Designing a minibinder against chalcone synthase

The target is chalcone synthase from Rhynchospora pubera, or possibly one domain of it. Its binding site combines a helical surface with neighbouring strands and loops. Every structure and binding effect described here is computed rather than measured.

Target sequence: MYLKPSVPIHIKNNIRKSLSKAFTPLGITDWNSLFWIVHPGGKKILDELLNELKLDKEKLLATRRVLAEYGNIGSGSVIFVMDEMRKRSKGKATTGEGAQFGVLLGFGPGLTIETTVLRAIAIPN

Starting binder: MKKFTEEEIKKIVFEILDKYGFIRDEKPADKESLGEQIFKKTKDEFLDDPEVQKALEKFAKKNQ

Predicted complex (target, then binder):
């Protein structure tokens, strides 16, 4: 089951509102201060997300690794991205690749964008 | 080839979340856990799509 072609347009039109709603209460406006766990829905969707939010390429490397290894296999594949980020966080200050807060972006059936705030755990020296 | 049951899929989801060390949603008292939310959104894909089943088996084997 794959995302429909209209998902990149829906992301472009809605993602900033969804992020602002989730992160304004925390006082967070710099999207590059977050770690990013994103449904690996396809190269085009991830490129649109990077471009729309001006994300550093490194923010989506865990997601892109999962996309490369498993392909676009549905919204449940975010658990694979979480596991990849755990591996990439070895030697970092937090379990979120060094960031304190992050975002889980899920794309459910019916073109829904679901934004969940996550907090990483500090990794001791 | 193993075919994962609903219970086995739920266990995998929660085990990743427990091992991963992300802190869950800040509203635990009246709300579903992150694992419950993910499971509810995705279980039909996990149960019904043979490509997702193959990926889940591959993932589970690599993370033993």

The binder has 64 residues, so higher numbers always belong to the target, and lower ones belong to the binder unless labelled otherwise. Its first helix lies against target Ile79 and Met82, and the following loop reaches Leu118 and Arg119. Its second helix passes Ser75 and Gly76, and its third covers Glu69, Ile73 and Phe80. Each variant is made from, and compared with, the best design so far, called the incumbent.

We begin with Phe22→Ile/Gln37→Met. Phe22, in the loop, rests on target Phe35 and Leu118, while Gln37, in helix 2, has no steady partner. The variant is predicted to associate more readily than the start and becomes the incumbent. Ile22 adds Thr95, Arg119 and Ala120 to those contacts, and Met37 grazes Leu104 and Thr116. Binder Asp25 gains a backbone hydrogen bond with Val117 and a salt bridge with Arg119. The loop probably fits the strand better, though neither mutation can be credited alone.

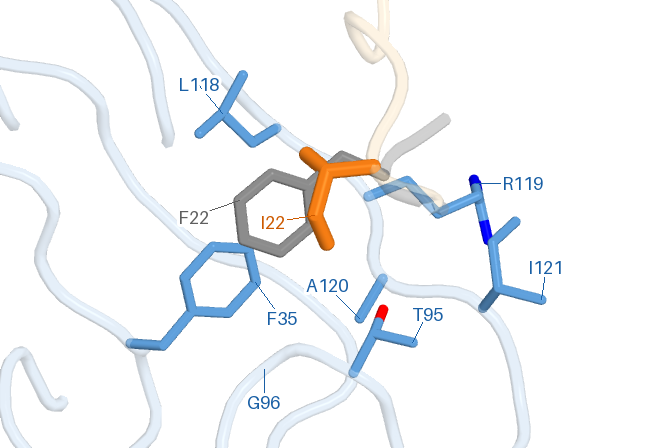
Phe22→Ile, with the old side chain gray, the new one orange, and target residues including Phe35, Leu118 and Arg119 blue. These views use one predicted model apiece and draw its polar contacts as dashes; the text counts only contacts that most of the models share.

Tyr20→Thr removes a helix 1 ring that lies against Met82, Met85 and Arg86. Predicted binding surpasses the incumbent's, and the mutation is kept. Thr20 retains only Met82, which Leu17 now also meets, while Ile22 leaves Thr95. A smaller side chain may let the helix settle more comfortably.

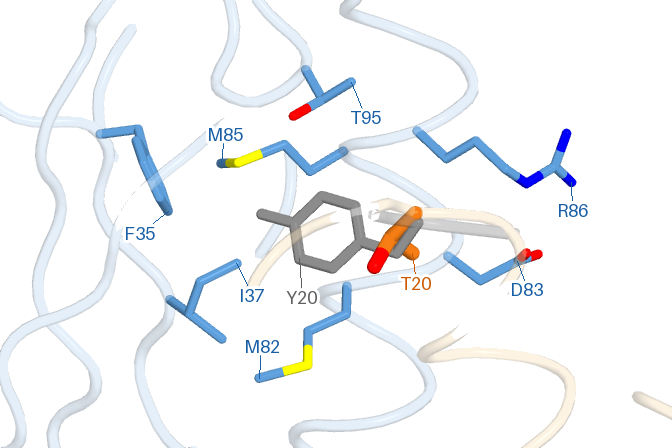
Tyr20→Thr beside target Met82, Met85 and Arg86.

Arg24→Asp/Leu34→Asn changes a loop residue touching Thr116 and a helix 2 residue touching Met82 and Leu118. Predicted affinity falls sharply, so the incumbent stays. Asp24 only brushes the strand, and Asn34 has no lasting contact. Placing a polar amide against a hydrophobic patch is a likely cost, although the charge reversal may contribute.

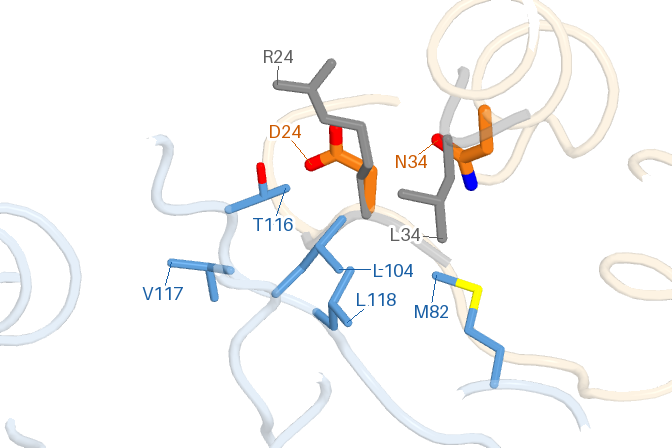
Arg24→Asp/Leu34→Asn with target Met82, Thr116 and Leu118.

In Val13→Ile/Ile23→Val, the helix 1 valine touches Ile79, and the loop isoleucine lies against Arg119, hydrogen-bonded backbone to backbone. The computed verdict is beneficial, and both mutations carry forward. Those contacts persist, Asn63 gains a hydrogen bond to Lys87, and Ile38 leaves Val78. Ile13 may fill its space better, but the contacts offer no clear explanation.

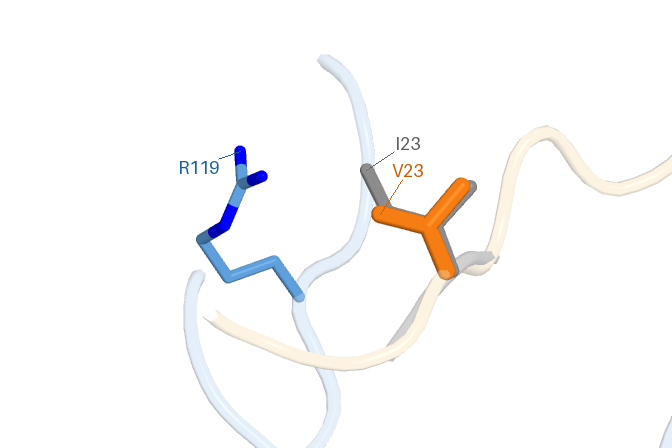
Ile23→Val next to target Arg119.

Leu17→Tyr/Lys58→Glu alters a helix 1 contact with Ile79 and Met82, and a helix 3 lysine that touches Tyr70 and holds Glu69 by a salt bridge and a hydrogen bond. The variant is predicted to associate less readily and is dropped. Tyr17 merely skims the leucine's partners, and Glu58 skims Tyr70. The ring may fit poorly, and Glu69 probably repels the new acid.

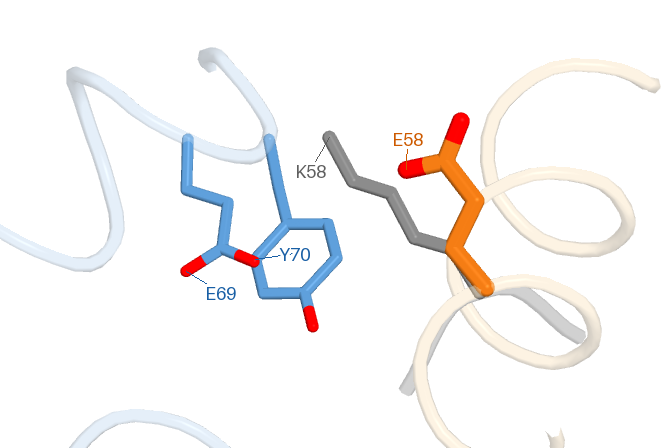
Lys58→Glu with target Glu69 and Tyr70.

Next comes Val23→Asn/Thr42→Tyr/Glu45→Lys. Val23 pairs with Arg119, while in helix 2 Thr42 touches Ser75 and Gly76, and Glu45 hydrogen-bonds to both. Modelled binding trails far behind the incumbent's, and the variant is discarded. Tyr42 keeps its neighbours, but Asn23 and Lys45 disengage and the binder shifts. One plausible cause is that lysine cannot accept hydrogen bonds from backbone amides as glutamate can.

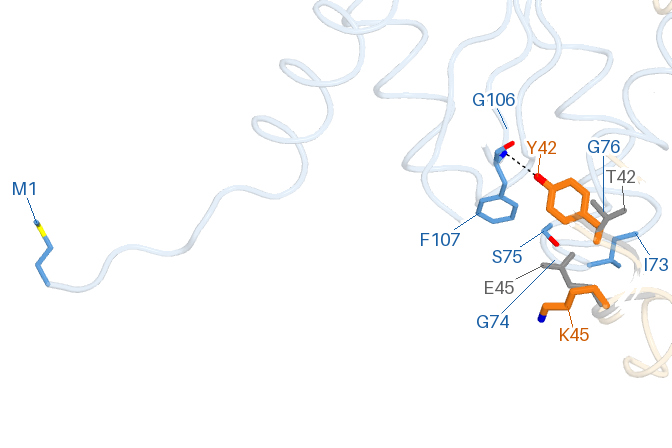
Thr42→Tyr/Glu45→Lys near target Gly74, Ser75 and Gly76.

Glu15→Lys/Ile16→Val lies in helix 1, where Glu15 has no regular partner and Ile16 meets Ile79 and Asp83. Predicted affinity increases, giving a new incumbent. Val16 keeps both contacts, Lys15 remains free, Ile38 gains Ile79, and Asn63 loses Lys87. Either subtle repacking or the altered charge could be responsible.

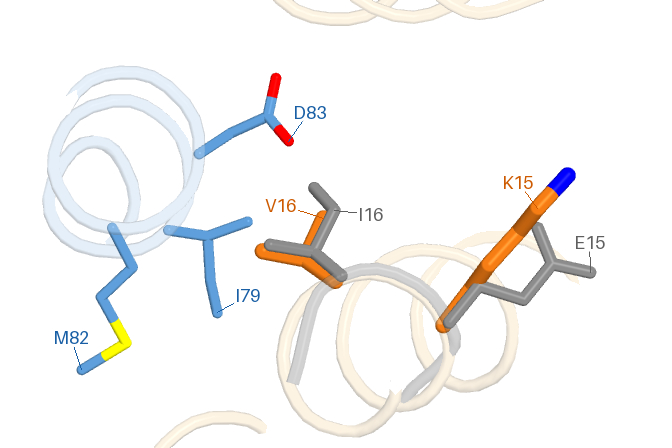
Glu15→Lys/Ile16→Val with target Ile79, Met82 and Asp83.

Lys62→Pro replaces a helix 3 residue that forms a salt bridge with Glu69. The computed verdict is detrimental, so lysine stays. Pro62 makes no steady contact, although Phe46 gains Ile79. The lost charge pair and proline's tendency to disrupt helices are both likely costs.

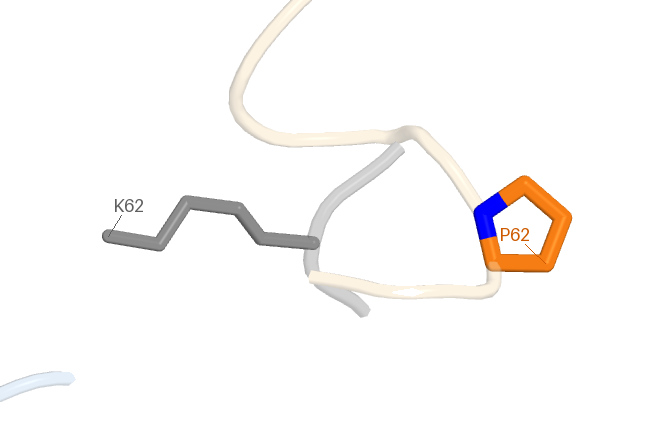
Lys62→Pro, with the old binder laid onto the new pose and no target residue close enough to draw.

Lys41→Glu reverses a helix 2 charge paired with Glu114. The variant is predicted to associate about as readily as the incumbent, which is retained. Glu41 loses the salt bridge and just grazes Ser75. This bridge seems to contribute little, perhaps because water competes for both charges.

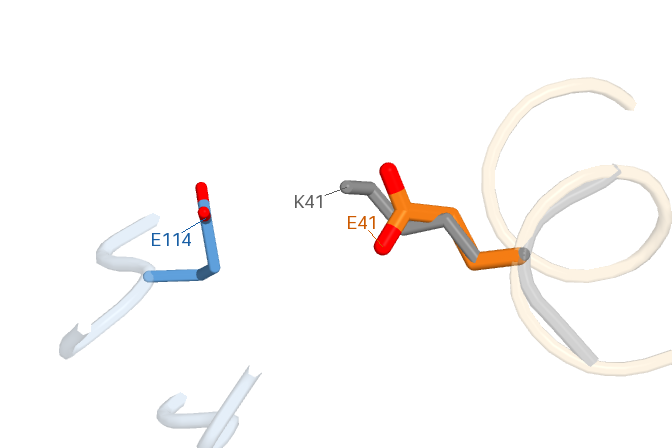
Lys41→Glu beside target Glu114.

Leu34→Ile/Phe46→Tyr changes helix 2 residues touching Leu118 and Gly76, respectively. Predicted binding trails the incumbent's, and neither is kept. Ile34 still meets Leu118, but Tyr46 moves to Gly74, Thr42 loses Ser75 and Gly76, and Thr20 loses Met82. The added hydroxyl or the altered branching may unsettle the helix.

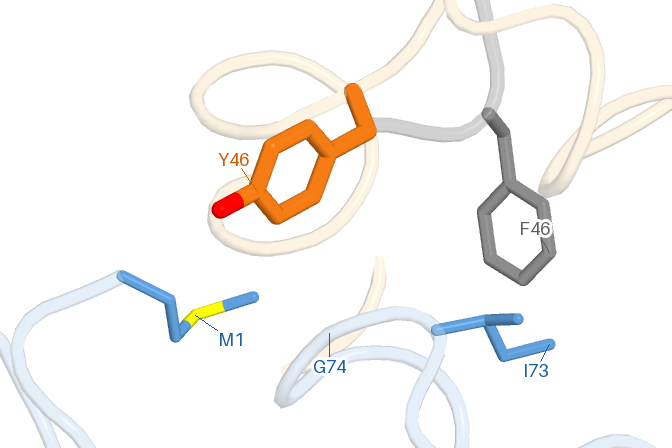
Phe46→Tyr near target Ile73 and Gly74, with the old binder laid onto the new pose.

Ser33→Asp/Glu45→Val alters a loop serine with no steady contact and the glutamate bonded to Ser75 and Gly76. Predicted affinity decreases, and the incumbent stands. Asp33 stays off the target, and Val45 only brushes Ile73. Valine's side chain cannot form hydrogen bonds, which probably explains the loss.

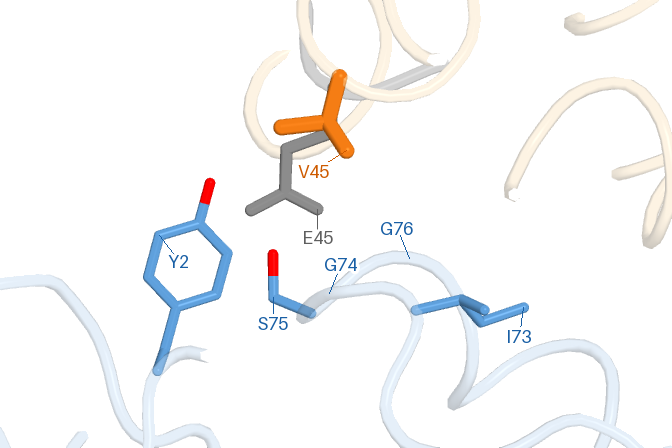
Glu45→Val with target Ile73, Gly74, Ser75 and Gly76.

Now consider Asp25→Ala/Lys41→Glu/Val52→Ala. Asp25, in the loop, touches Phe101 and Val117 and forms a salt bridge with Arg119; Lys41 pairs with Glu114; and Val52, in helix 3, rests on Ile73. The computed verdict is beneficial, and all three are adopted. Ala25 keeps its backbone bond to Val117 and trades Arg119 for Leu118. Glu41 sits near the like-charged Glu114, and Ala52 scarcely reaches Ile73. Since Lys41→Glu alone makes little difference, the alanines are the likelier contributors, with Ala25 perhaps suiting its nonpolar neighbours.

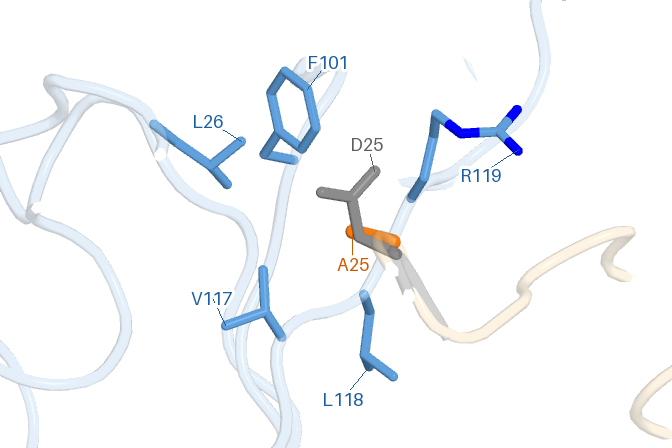
Asp25→Ala among target Phe101, Val117, Leu118 and Arg119.

In Thr20→Pro/Leu56→Val, the threonine touches Met82 and Arg86 and has a backbone hydrogen bond to Thr95, while the helix 3 leucine lies on Phe80. The variant is predicted to associate far less readily and is rejected. Both new residues make only glancing contact, and Leu17 loses Met82. Proline may distort helix 1, and valine is probably too short to cover Phe80.

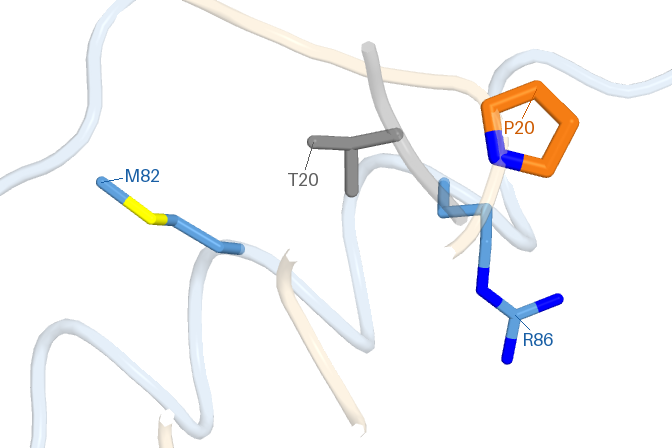
Thr20→Pro beside target Met82 and Arg86.

Ile22→Val/Glu45→Gln changes the loop residue on target Phe35, Leu118 and Ala120, and the glutamate bonded to Ser75 and Gly76. Modelled binding resembles that of the incumbent, which stays. Val22 keeps the same partners, and Gln45 hydrogen-bonds to the backbone of Ile73 and Gly76. This suggests that hydrogen bonding matters more than negative charge at position 45.

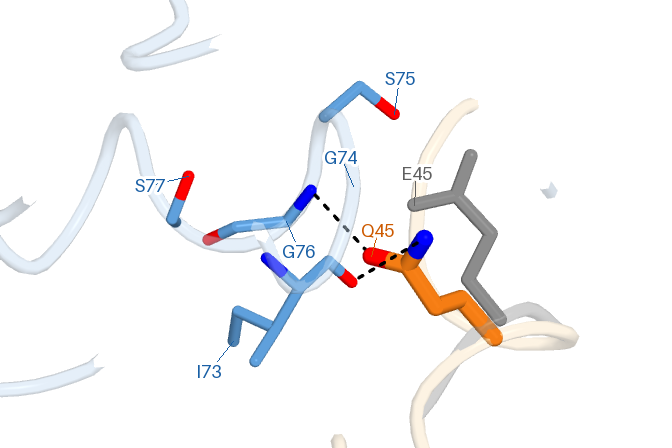
Glu45→Gln with target Ile73, Gly74, Ser75 and Gly76.

Ile13→Ala/Leu56→Tyr/Phe59→Leu alters one residue on Ile79, another on Phe80, and a helix 3 ring spanning Tyr70, Phe80 and Asp83. Predicted affinity drops steeply, and the variant is set aside. Ala13 and Tyr56 keep their partners, but Leu59 loses Tyr70 and Glu45 loses its bond to Gly76. Resizing several hydrophobic side chains may change how the helices sit.

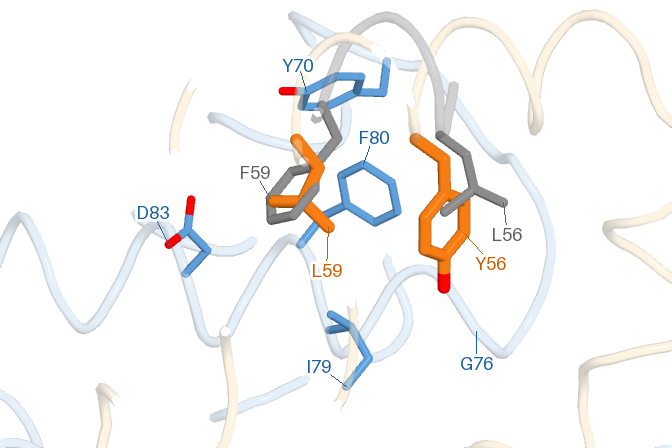
Leu56→Tyr/Phe59→Leu near target Tyr70, Phe80 and Asp83.

Leu56→Phe/Lys58→Trp/Lys62→Glu replaces the leucine on Phe80 and both lysines paired with Glu69. The computed verdict is detrimental, so none is kept. Phe56 still meets Phe80, Trp58 lies on Tyr70 while Phe59 leaves it, and Glu62 has no partner. Losing the salt bridges is a likely cause.

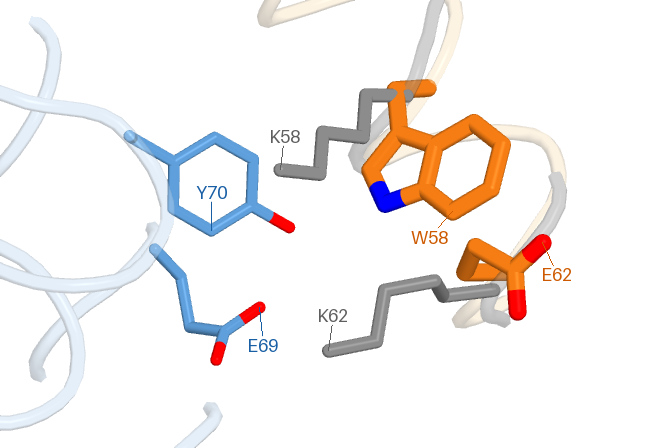
Lys58→Trp/Lys62→Glu with target Glu69 and Tyr70.

In Val16→Lys/Leu56→Ile, the valine touches Ile79, Met82 and Asp83, and the leucine touches Phe80. The variant is expected to associate much less readily, leaving the incumbent in place. Lys16 retains only Ile79, Ile56 hardly reaches Phe80, and Ile13 and Thr20 lose contacts. A long, charged side chain may pry helix 1 away, while isoleucine's branching may suit Phe80 poorly.

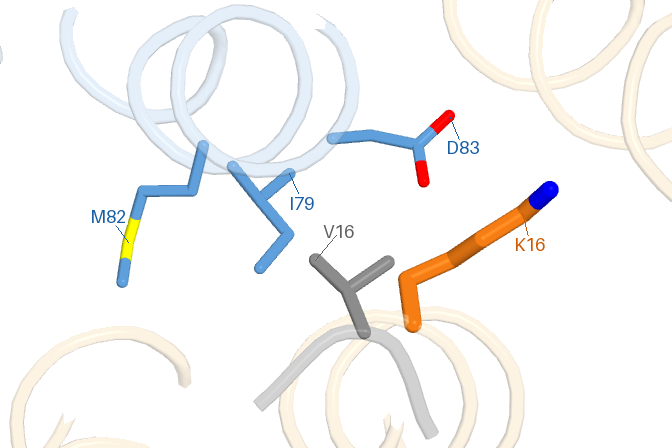
Val16→Lys beside target Ile79, Met82 and Asp83.

Ala55→Pro changes a helix 3 residue nestled against Ile73 and Phe80. Predicted binding trails the incumbent's, so alanine remains. Pro55 keeps only Ile73, and Thr20 loses Met82. Proline lacks the amide hydrogen that a helix uses and probably bends this one.

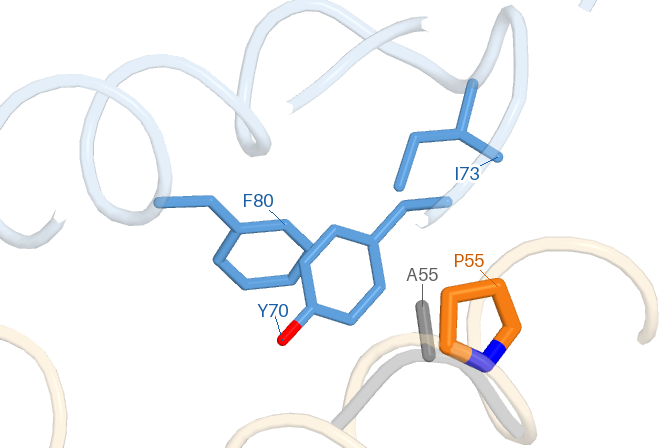
Ala55→Pro with target Tyr70, Ile73 and Phe80.

Lys58→Ala/Phe59→Trp removes a lysine bonded to Glu69 and enlarges the ring on Tyr70, Phe80 and Asp83. Predicted affinity decreases, and the variant is not adopted. Trp59 keeps the same partners, whereas Ala58 loses Glu69 and only grazes Tyr70, making the missing lysine the likelier cause.

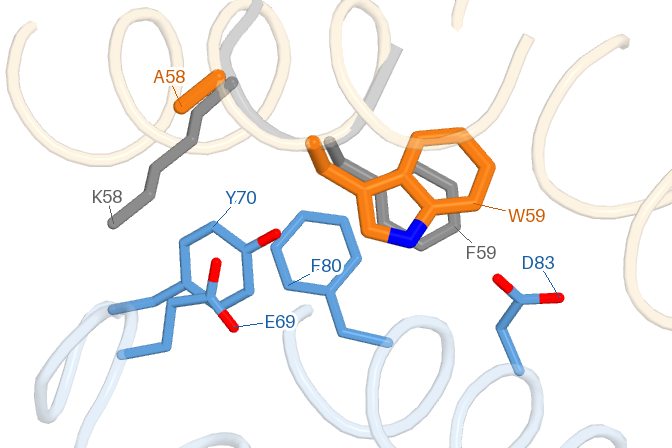
Lys58→Ala/Phe59→Trp with target Glu69, Tyr70, Phe80 and Asp83.

The best design overall is Val13→Ile/Glu15→Lys/Ile16→Val/Tyr20→Thr/Phe22→Ile/Ile23→Val/Asp25→Ala/Gln37→Met/Lys41→Glu/Val52→Ala. It is predicted to bind far better than the start, and its interface is modelled with confidence.

Final binder: MKKFTEEEIKKIIFKVLDKTGIVRAEKPADKESLGEMIFKETKDEFLDDPEAQKALEKFAKKNQ

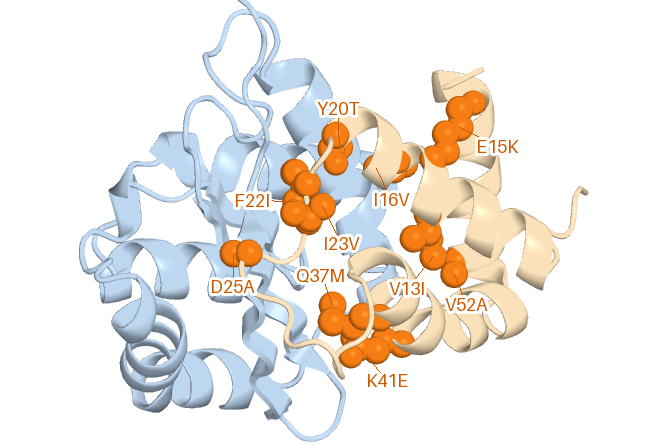
The final complex, with the target pale blue, the binder pale orange, and side chains that differ from the start as orange spheres.

Against this target, the predictions favor well-fitted hydrophobic cover for Ile79, Phe80 and Met82. The binder supplies it with aliphatic side chains at 13, 16 and 17, a compact threonine at 20, alanine at 55, leucine at 56 and an aromatic ring at 59. Along the target strand, they favor modest nonpolar residues at 22, 23 and 25, backbone hydrogen bonds to Val117 and Arg119, and leucine at 34 beside Leu118.

Among polar contacts, the predictions favor a hydrogen-bonding glutamate or glutamine at 45, facing the backbone around Gly76, and lysines at 58 and 62, facing Glu69. The salt bridge from 41 appears dispensable. Many of these preferences are inferred from mutations made together. With that caution, the things to avoid are proline in the contacting helices, polar or charged replacements at 16 and 34, tyrosine at 17, 20 or 46, lysine or valine at 45, and loss of positive charge beside Glu69.